# Mutating a nanobody against an OmpA-like domain

The target was an OmpA-like domain-containing protein from Cellvibrionales.

Target sequence: MEIAGHTDSRGNDDYNLQLSSERAEAVCAFLIQNGVDATRLTAKGYGEQQPVASNEAESRRAQNRRVEMRFC

Starting nanobody, numbered sequentially along the chain: QVQLQESGGGLVQAGGSLRLSCAASERIEDLDLMGWYRQAPGKEREFVATIDWSGSALYADSVKGRFTISRDNAKNTVYLQMNSLKPEDTAVYYCAALRLTPDGTLFYWGQGTQVTVSS

The predicted pose of the binder on its target:
């Protein structure tokens, strides 16, 4: 299971990659601390590269600021 | 501040079923992760199941195939359908939620609901 972090398109790409990675890692740490086997999880930030909604309006950008669980 | 309220616990015989509910005081689509954890007397809290905004779920191995986590955004509620219950499932079940903010990660916990499975 991959914990995938994402941002909207605001800010620069390197900052968004770092922010999304930190978010994914925080979620993994929470799950591990609460009993999920660390070997079941990986964390990866994707920055702004995988939007699920338009980045043109705040209500749509908010959907891009997210964490997802993905099967490997 | 998100408040979480669990319900649906009770006493059930082994092999039976229960459905737990976790009602949130805010829209659950605004929460990055919600899930269920349980704690039996004298033991540490353990992970049961978690679900993300898209409906992707992760289960503890001990409950996989027996429990199903789901969400209903219209009711601001996450459910845990527990089938084929075993005495080992006896615990207080806690709902938890996680919200990512620019300043960090916020965690919310409910007060718990007791599930007792008799043999």
């Amino acid at each position: 299971m991959e914990i995938a972090g994402h941002t909207d398109s605001r800010g620069n790409d390197d900052y968004n990659l770092q922010l999304s990675s930190e978010r994914a890692e925080a979620v993994c740490a929470f799950l591990i601390q609460n009993g999920v086997d660390a070997t079941r999880l990986t964390a990866k930030g994707y920055g702004e590269q995988q939007p699920v909604a338009s980045n043109e309006a705040e209500s749509r950008r908010a959907q891009n600021r997210r964490v997802e669980m993905r099967f490997c | 501040q998100v408040q979480l309220q669990e319900s649906g616990g009770g006493l059930v015989q082994a092999g039976g079923s229960l459905r737990l509910s976790c009602a949130a005081s805010e829209r659950i689509e605004d929460l990055d992760l919600m899930g269920w954890y349980r704690q039996a007397p004298g033991k540490e809290r353990e992970f049961v199941a978690t679900i993300d905004w898209s409906g992707s779920a992760l289960y503890a191995d001990s409950v996989k195939g027996r429990f199903t986590i789901s969400r209903d955004n219209a009711k601001n509620t996450v459910y845990l359908q527990m089938n084929s219950l075993k005495p080992e499932d006896t615990a207080v079940y806690y709902c938890a939620a996680l919200r990512l903010t620019p300043d960090g990660t916020l965690f919310y916990w409910g007060q718990g609901t007791q599930v007792t499975v008799s043999s």

All structures and binding outcomes here were computed, not measured.

## Step 1: A57W + L98K

The binder's Ala57, in CDR2, grazed target Met1, Met69 and Phe71, while Leu98, in CDR3, rested on target Val27 and Phe30. Relative to the starting design, A57W + L98K made the predicted interaction far weaker.

No reliable pose emerged. A lysine facing a hydrophobic helix surface may have been costly, as may the tryptophan's bulk.

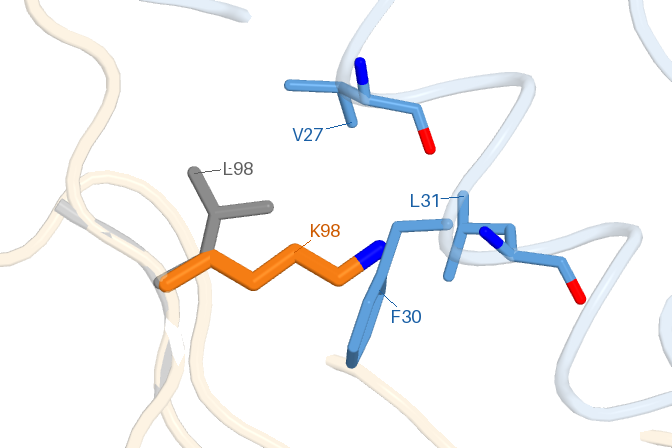
L98K laid onto the earlier pose near target Val27 and Phe30, with the old side chain gray, the new one orange and target residues blue. Only one of the repeated predictions is pictured each time, with dashes for its possible hydrogen bonds; a bond that most other predictions lack is treated as absent in the text.

## Step 2: S56T + P102E

Ser56, in CDR2, hydrogen-bonded to the backbone of target Met69, and Pro102, in CDR3, brushed target Arg23. This variant showed a gain in predicted affinity and became the parent for subsequent mutations.

Thr56 gave up the hydrogen bond but lay against target Met69 and Phe71. Glu102 formed a salt bridge with target Arg10 and a backbone hydrogen bond to Arg23, though it sat near the like-charged Glu58. Either the broader packing or the new polar contacts could have helped.

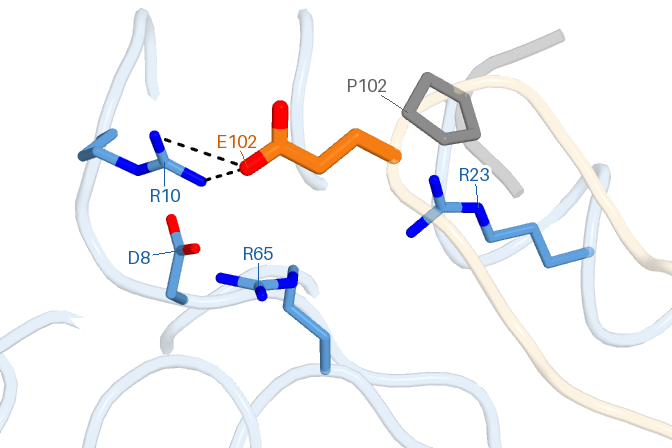
P102E among target Asp8, Arg10, Arg23 and Arg65.

## Step 3: L33I + L58I + E102D + T105P

Leu33, in CDR1, and Leu58, in CDR2, both met target Met69. Glu102 paired with target Arg10, and Thr105 skimmed target Arg23 and Ala26. The four mutations left the nanobody a much weaker predicted binder.

Both isoleucines kept their partners, Asp102 switched to target Arg23 and Arg65, and Pro105 settled on target Ala26. Binder Asp52 lost contact with target Glu68, but these shifts hardly explained so large a drop.

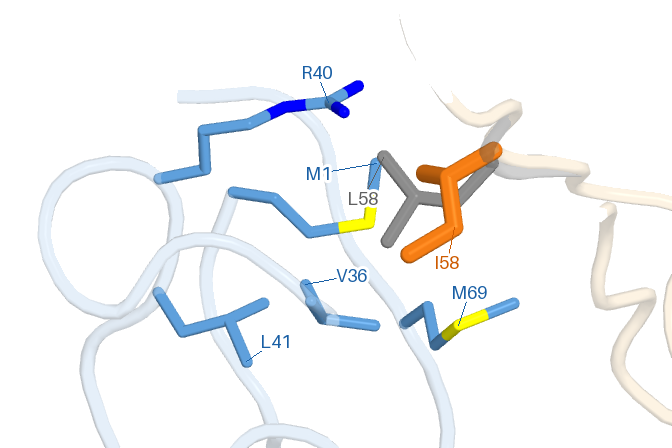
L58I beside target Met1, Arg40 and Met69.

## Step 4: D32E + T56P

Asp32, in CDR1, lay against target Arg66 and hydrogen-bonded to the Val67 backbone, while Thr56 covered target Met69 and Phe71. Built from the parent, this variant was predicted to be the weaker binder.

Both new residues made only glancing contact, although binder Trp53 picked up a bond to target Val67. The longer acid and the rigid proline may each have fitted less snugly along the target's strand.

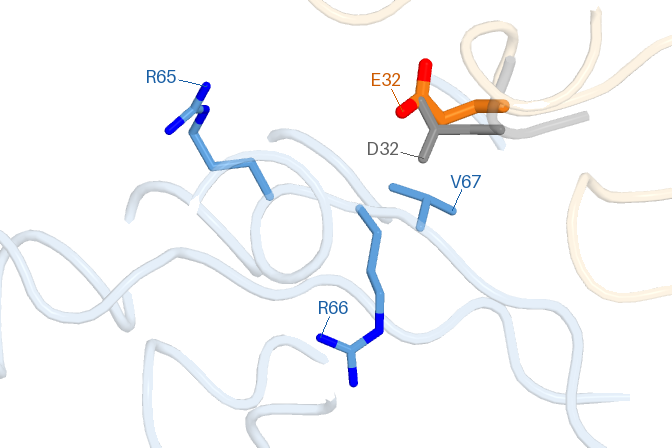
D32E beside target Arg65, Arg66 and Val67.

## Step 5: T50S + A57K

In CDR2, Thr50 leaned on target Met69, which Ala57 only grazed. Modelled binding after T50S + A57K was worse than the parent's.

Ser50 scarcely reached the methionine, and Lys57 added no firm contact. Losing threonine's methyl group plausibly loosened the packing, though the lysine could also have contributed.

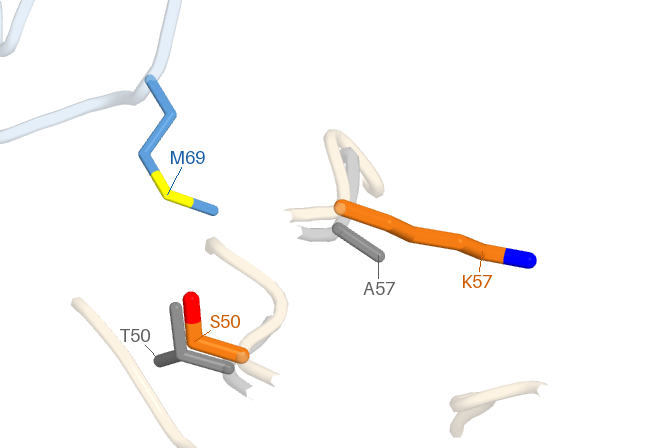
A57K and T50S around target Met69.

## Step 6: L58T + T105R

Leu58 sat against target Met1 and Met69, and Thr105 lay at the edge of the target's helix. With L58T + T105R, predicted binding went down sharply.

The variant could not be placed with confidence. Threonine may have been too small and polar for the two methionines, and the new arginine may have been repelled by target Arg23.

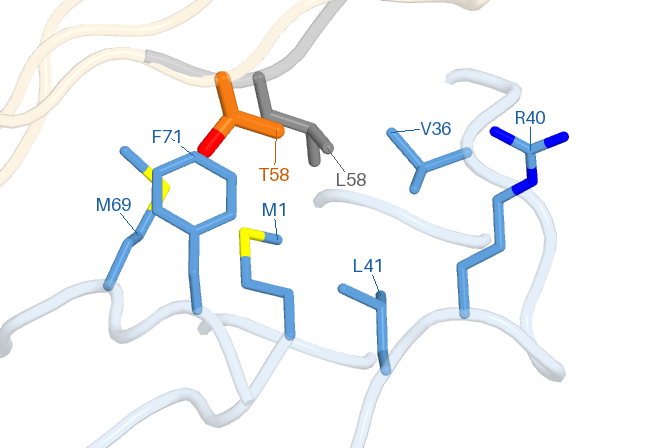
L58T near target Met1, Val36 and Met69.

## Step 7: D32I + L33M + T101Y + F107M

Asp32 and Thr101 hydrogen-bonded to target Val67 and Arg23 respectively, while Leu33 touched target Met69 and Phe107 touched target Phe30. Together, the mutations weakened the computed interaction.

Both methionines preserved those contacts, and Met33 added target Val27, but the two hydrogen bonds disappeared. The extra hydrophobic contact apparently did not offset the other changes.

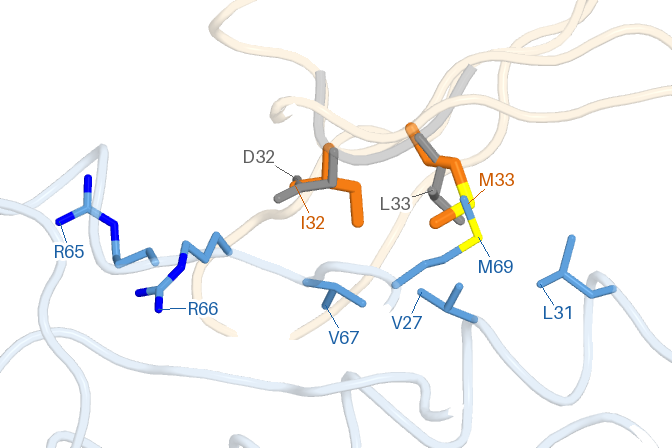
D32I and L33M near target Val27, Val67 and Met69.

## Step 8: T56N + L100V + T101Y + E102R

Thr56 covered target Met69 and Phe71. In CDR3, Leu100 touched target Arg23, Arg66 and Val67, Thr101 bonded to that same Arg23, and Glu102 paired with target Arg10. The result was a loss in predicted affinity.

Asn56 traded packing for a hydrogen bond, Val100 lost target Arg66, and Tyr101 kept its backbone bond. Arg102 paired with target Asp8 but sat close to the positive Arg10. Lost packing or charge repulsion could have been responsible.

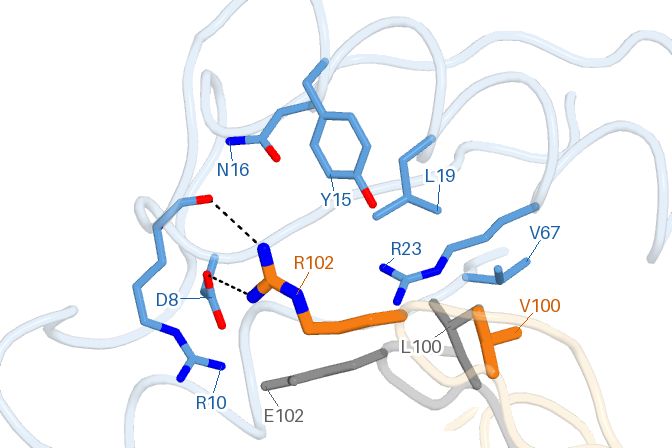
E102R and L100V with target Asp8, Arg10, Arg23 and Val67.

## Step 9: D103S + F107P

In CDR3, Asp103 brushed target Arg23 and Phe107 rested on target Phe30. D103S + F107P left the nanobody a stronger predicted binder, and both mutations were carried forward.

Ser103 met target Glu22, Pro107 retained target Phe30, and Glu102 gained a hydrogen bond to target Tyr15, although binder Asp32 and Thr101 lost theirs. A neutral serine probably sat more easily beside a glutamate than aspartate could, but neither mutation was tested alone.

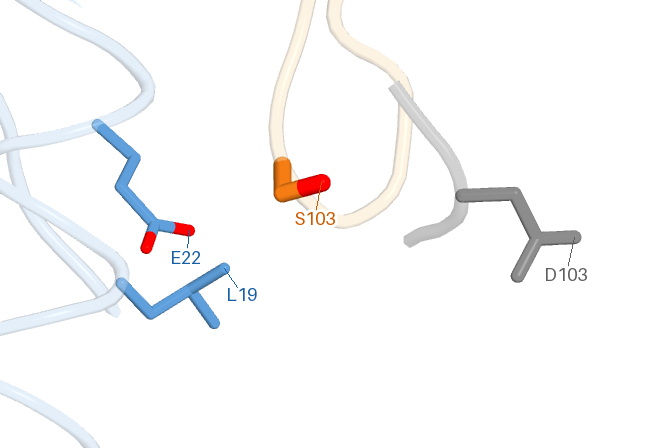
D103S near target Leu19 and Glu22, with the old binder laid onto the new pose.

## Step 10: I51V + D52L + A96I + S103T

Asp52, in CDR2, touched target Glu68 and hydrogen-bonded to the Met69 backbone. Ile51 grazed target Met69, Ala96 grazed target Phe30, and Ser103 met target Glu22. Against the new parent, this variant was by far the weaker predicted binder.

It gave no dependable pose. One likely cost was that leucine's side chain cannot hydrogen-bond to the target's strand.

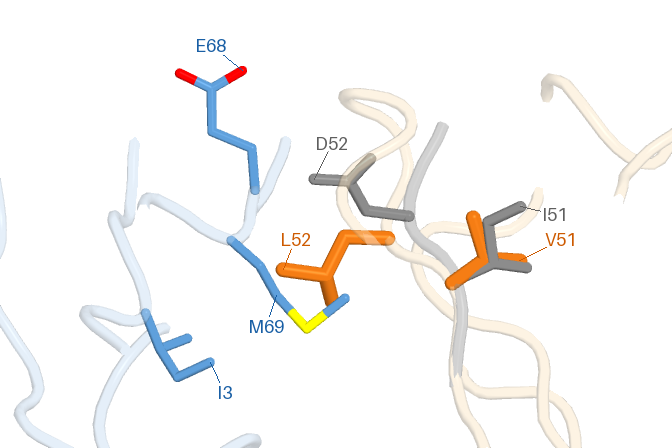
D52L and I51V laid onto the earlier pose near target Glu68 and Met69.

## Step 11: D32W + D52M + Y59Q + L100Y

Asp32 lightly touched target Arg65 through Val67, Asp52 bonded to target Met69, Tyr59 bonded to target Arg40, and Leu100 spanned target Arg23, Arg66 and Val67. Computed binding after these mutations was far worse than the parent's.

Trp32 made extensive contacts and Gln59 kept the backbone bond. However, Met52 lost its hydrogen bond, Tyr100 held only target Arg23, and binder Leu33 left target Met69. The larger side chains may have pushed the interface out of register.

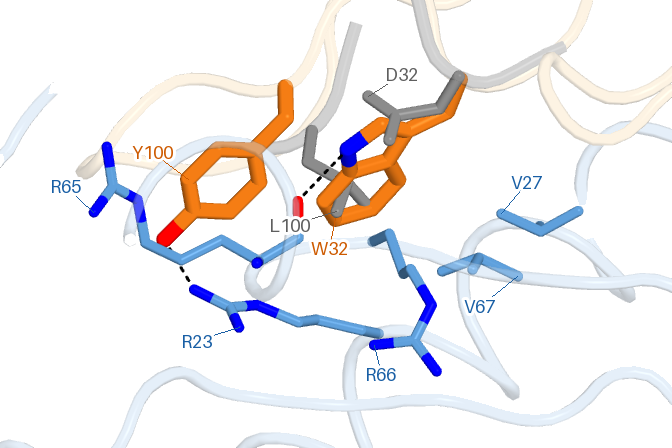
D32W and L100Y among target Arg23, Val27, Arg65 and Val67.

## Step 12: D52V + A96M + L98W + P107E

Asp52 held the target's strand, while Leu98, Pro107 and, more loosely, Ala96 gathered around target Phe30. With all four mutated, expected binding fell steeply.

No trustworthy pose was found. Valine could not supply aspartate's hydrogen bond, and added bulk and charge probably suited the hydrophobic helix surface poorly.

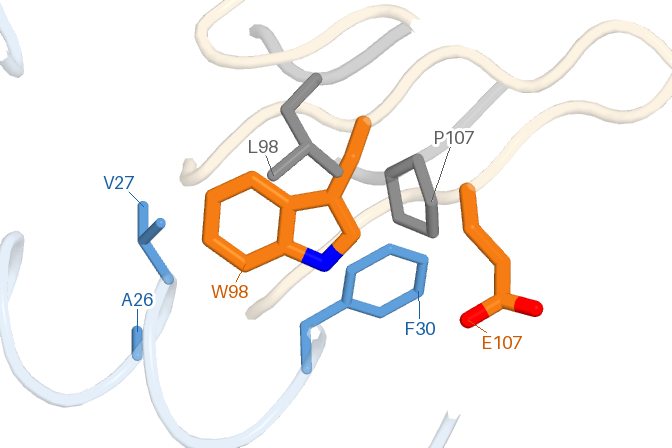
L98W and P107E near target Ala26, Val27 and Phe30.

## Step 13: L98V + L100Q

Leu98 touched target Val27 and Phe30, and Leu100 reached target Arg23, Arg66 and Val67. L98V + L100Q made the predicted interaction neither clearly stronger nor weaker, so the parent stayed.

Val98 kept target Phe30, and Gln100 kept target Arg23 and Val67. Other CDR3 contacts were lost, but CDR1 gained contacts with target Val27 and Val67, perhaps compensating.

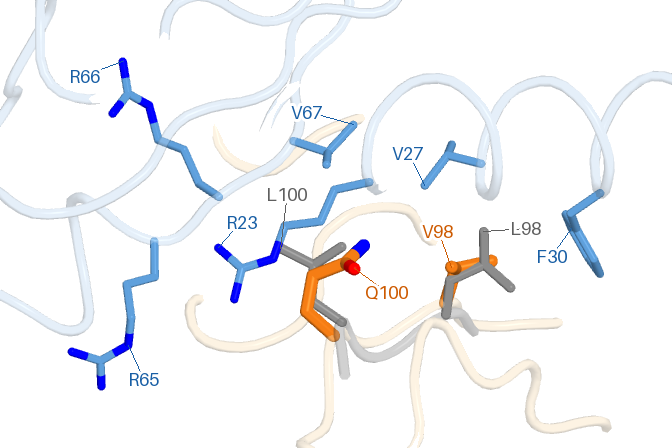
L100Q and L98V with target Arg23, Val27, Phe30 and Val67.

## Step 14: D52R + W53Y + L58K + T101D

Asp52 and Leu58 both engaged target Met69. Trp53 lay on target Val52 and Arg66 and bonded to Glu68, while Thr101 skimmed target Arg23. The variant showed a large loss in predicted affinity.

Its placement was uncertain. Replacing three CDR2 contact residues at once, two with long positive side chains, probably disrupted the fit along the strand.

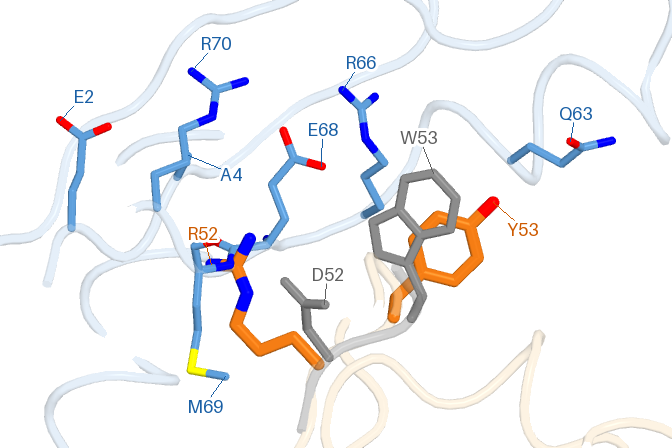
D52R and W53Y laid onto the earlier pose near target Arg66, Glu68 and Met69.

## Step 15: L33F + L100V + E102G + T105V

Leu33 touched target Leu31 and Met69, and Leu100 bridged the target's helix and strand. Glu102 bonded to target Tyr15 and Arg23, and Thr105 rested on target Ala26. These mutations left the nanobody a stronger predicted binder, and it became the parent.

Phe33 reached target Val27, Val67, Glu68 and Met69, and Val105 covered target Ala26 and Val27. Val100 retained target Arg23 and Val67, while Gly102 kept the backbone bond, which needs no side chain. Fuller hydrophobic packing between helix and strand was a plausible reason, though no mutation was isolated.

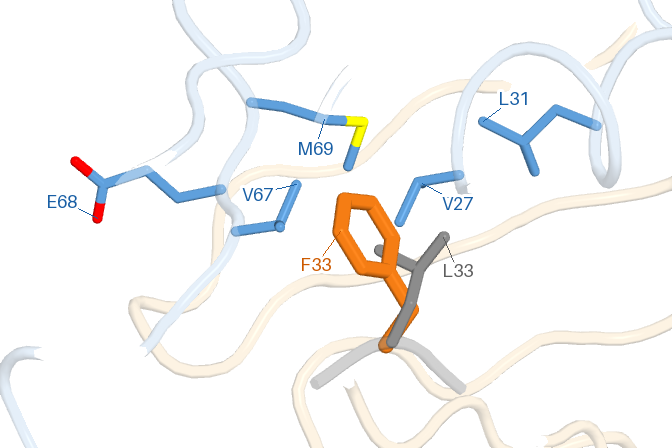
L33F among target Val27, Leu31, Val67 and Met69.

## Step 16: D30S + T56N

Asp30, in CDR1, had no lasting target contact, and Thr56 lay on target Met69 and Phe71. Compared with the new parent, this variant was the weaker predicted binder.

Ser30 remained unengaged, while Asn56 kept both partners and added a bond to the Met69 backbone. Framework Arg45 lost its hydrogen bond to target Asn34, but the local contacts did not explain the decline.

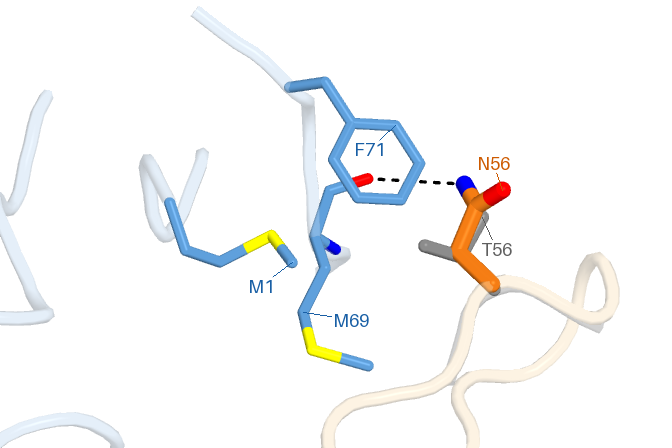
T56N beside target Met1, Met69 and Phe71.

## Step 17: S54G + G102Y

Ser54, in CDR2, made no consistent contact, and Gly102 bonded through its backbone to target Arg23. With S54G + G102Y, modelled binding went down.

Tyr102 gained target Tyr15 and Leu19, but Trp53 lost target Val52 and Glu68, and Ser103 lost target Glu22. Glycine may have loosened CDR2, or tyrosine may have shifted CDR3.

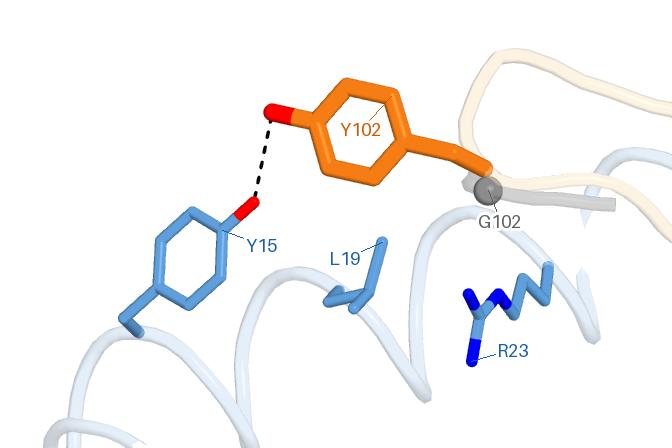
G102Y near target Tyr15, Leu19 and Arg23.

## Step 18: S54G + T56N + G102R + P107A

Ser54 had no steady partner, while Thr56 met target Met69 and Phe71, Gly102 bonded to target Arg23, and Pro107 touched target Phe30. Relative to the parent, these mutations made the predicted interaction far weaker.

Ala107 kept its contact, and Asn56 bonded to target Met69 but left Phe71. Arg102 lost the backbone bond, and binder Leu58 slipped off target Met69. Several small losses probably added up.

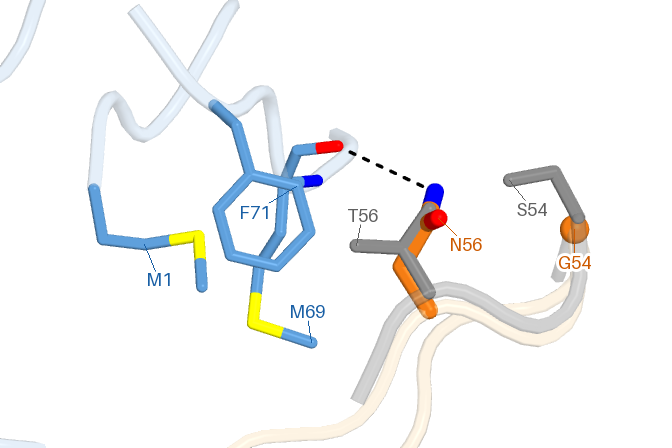
T56N and S54G with target Met1, Met69 and Phe71.

## The resulting design

The best design came from step 15 and carried L33F + S56T + L100V + P102G + D103S + T105V + F107P. It was predicted to bind far better than the start, with moderate confidence in its modelled interface.

Final sequence: QVQLQESGGGLVQAGGSLRLSCAASERIEDLDFMGWYRQAPGKEREFVATIDWSGTALYADSVKGRFTISRDNAKNTVYLQMNSLKPEDTAVYYCAALRVTGSGVLPYWGQGTQVTVSS

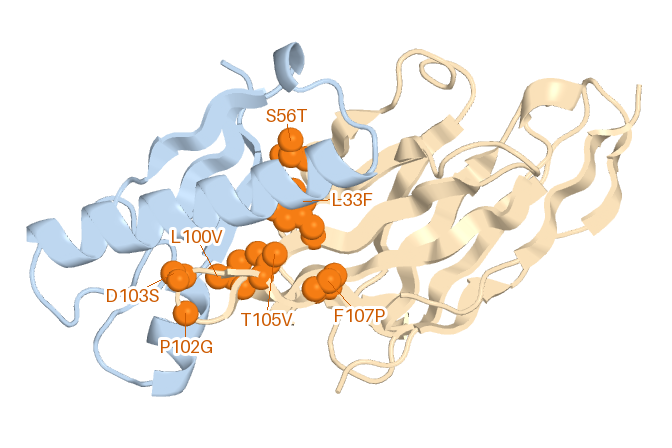
The final complex, with the target pale blue, the binder pale orange and side chains that differ from the start as orange spheres.

## What this target wants

The predictions favored hydrophobic packing around target Met69, supplied by binder Phe33, Thr50, Thr56 and Leu58. Binder Asp32 and Asp52 hydrogen-bonded to that strand's backbone, with Trp53 alongside. Every variant replacing Asp52 or Leu58 fared far worse, although each carried other mutations too.

On the target's helix, they favored modest nonpolar side chains at binder positions 98, 105 and 107, and small neutral ones at 102 and 103. Position 100 accepted leucine, valine or glutamine. Framework Tyr37, Arg45, Phe47 and Trp109 surrounded target Asn34 but were never varied.

The predictions argued against charge or excess bulk near target Phe30, and against asparagine or proline at binder position 56, again on evidence from combined mutations. They also warned against chasing new contacts with large side chains at the expense of existing ones.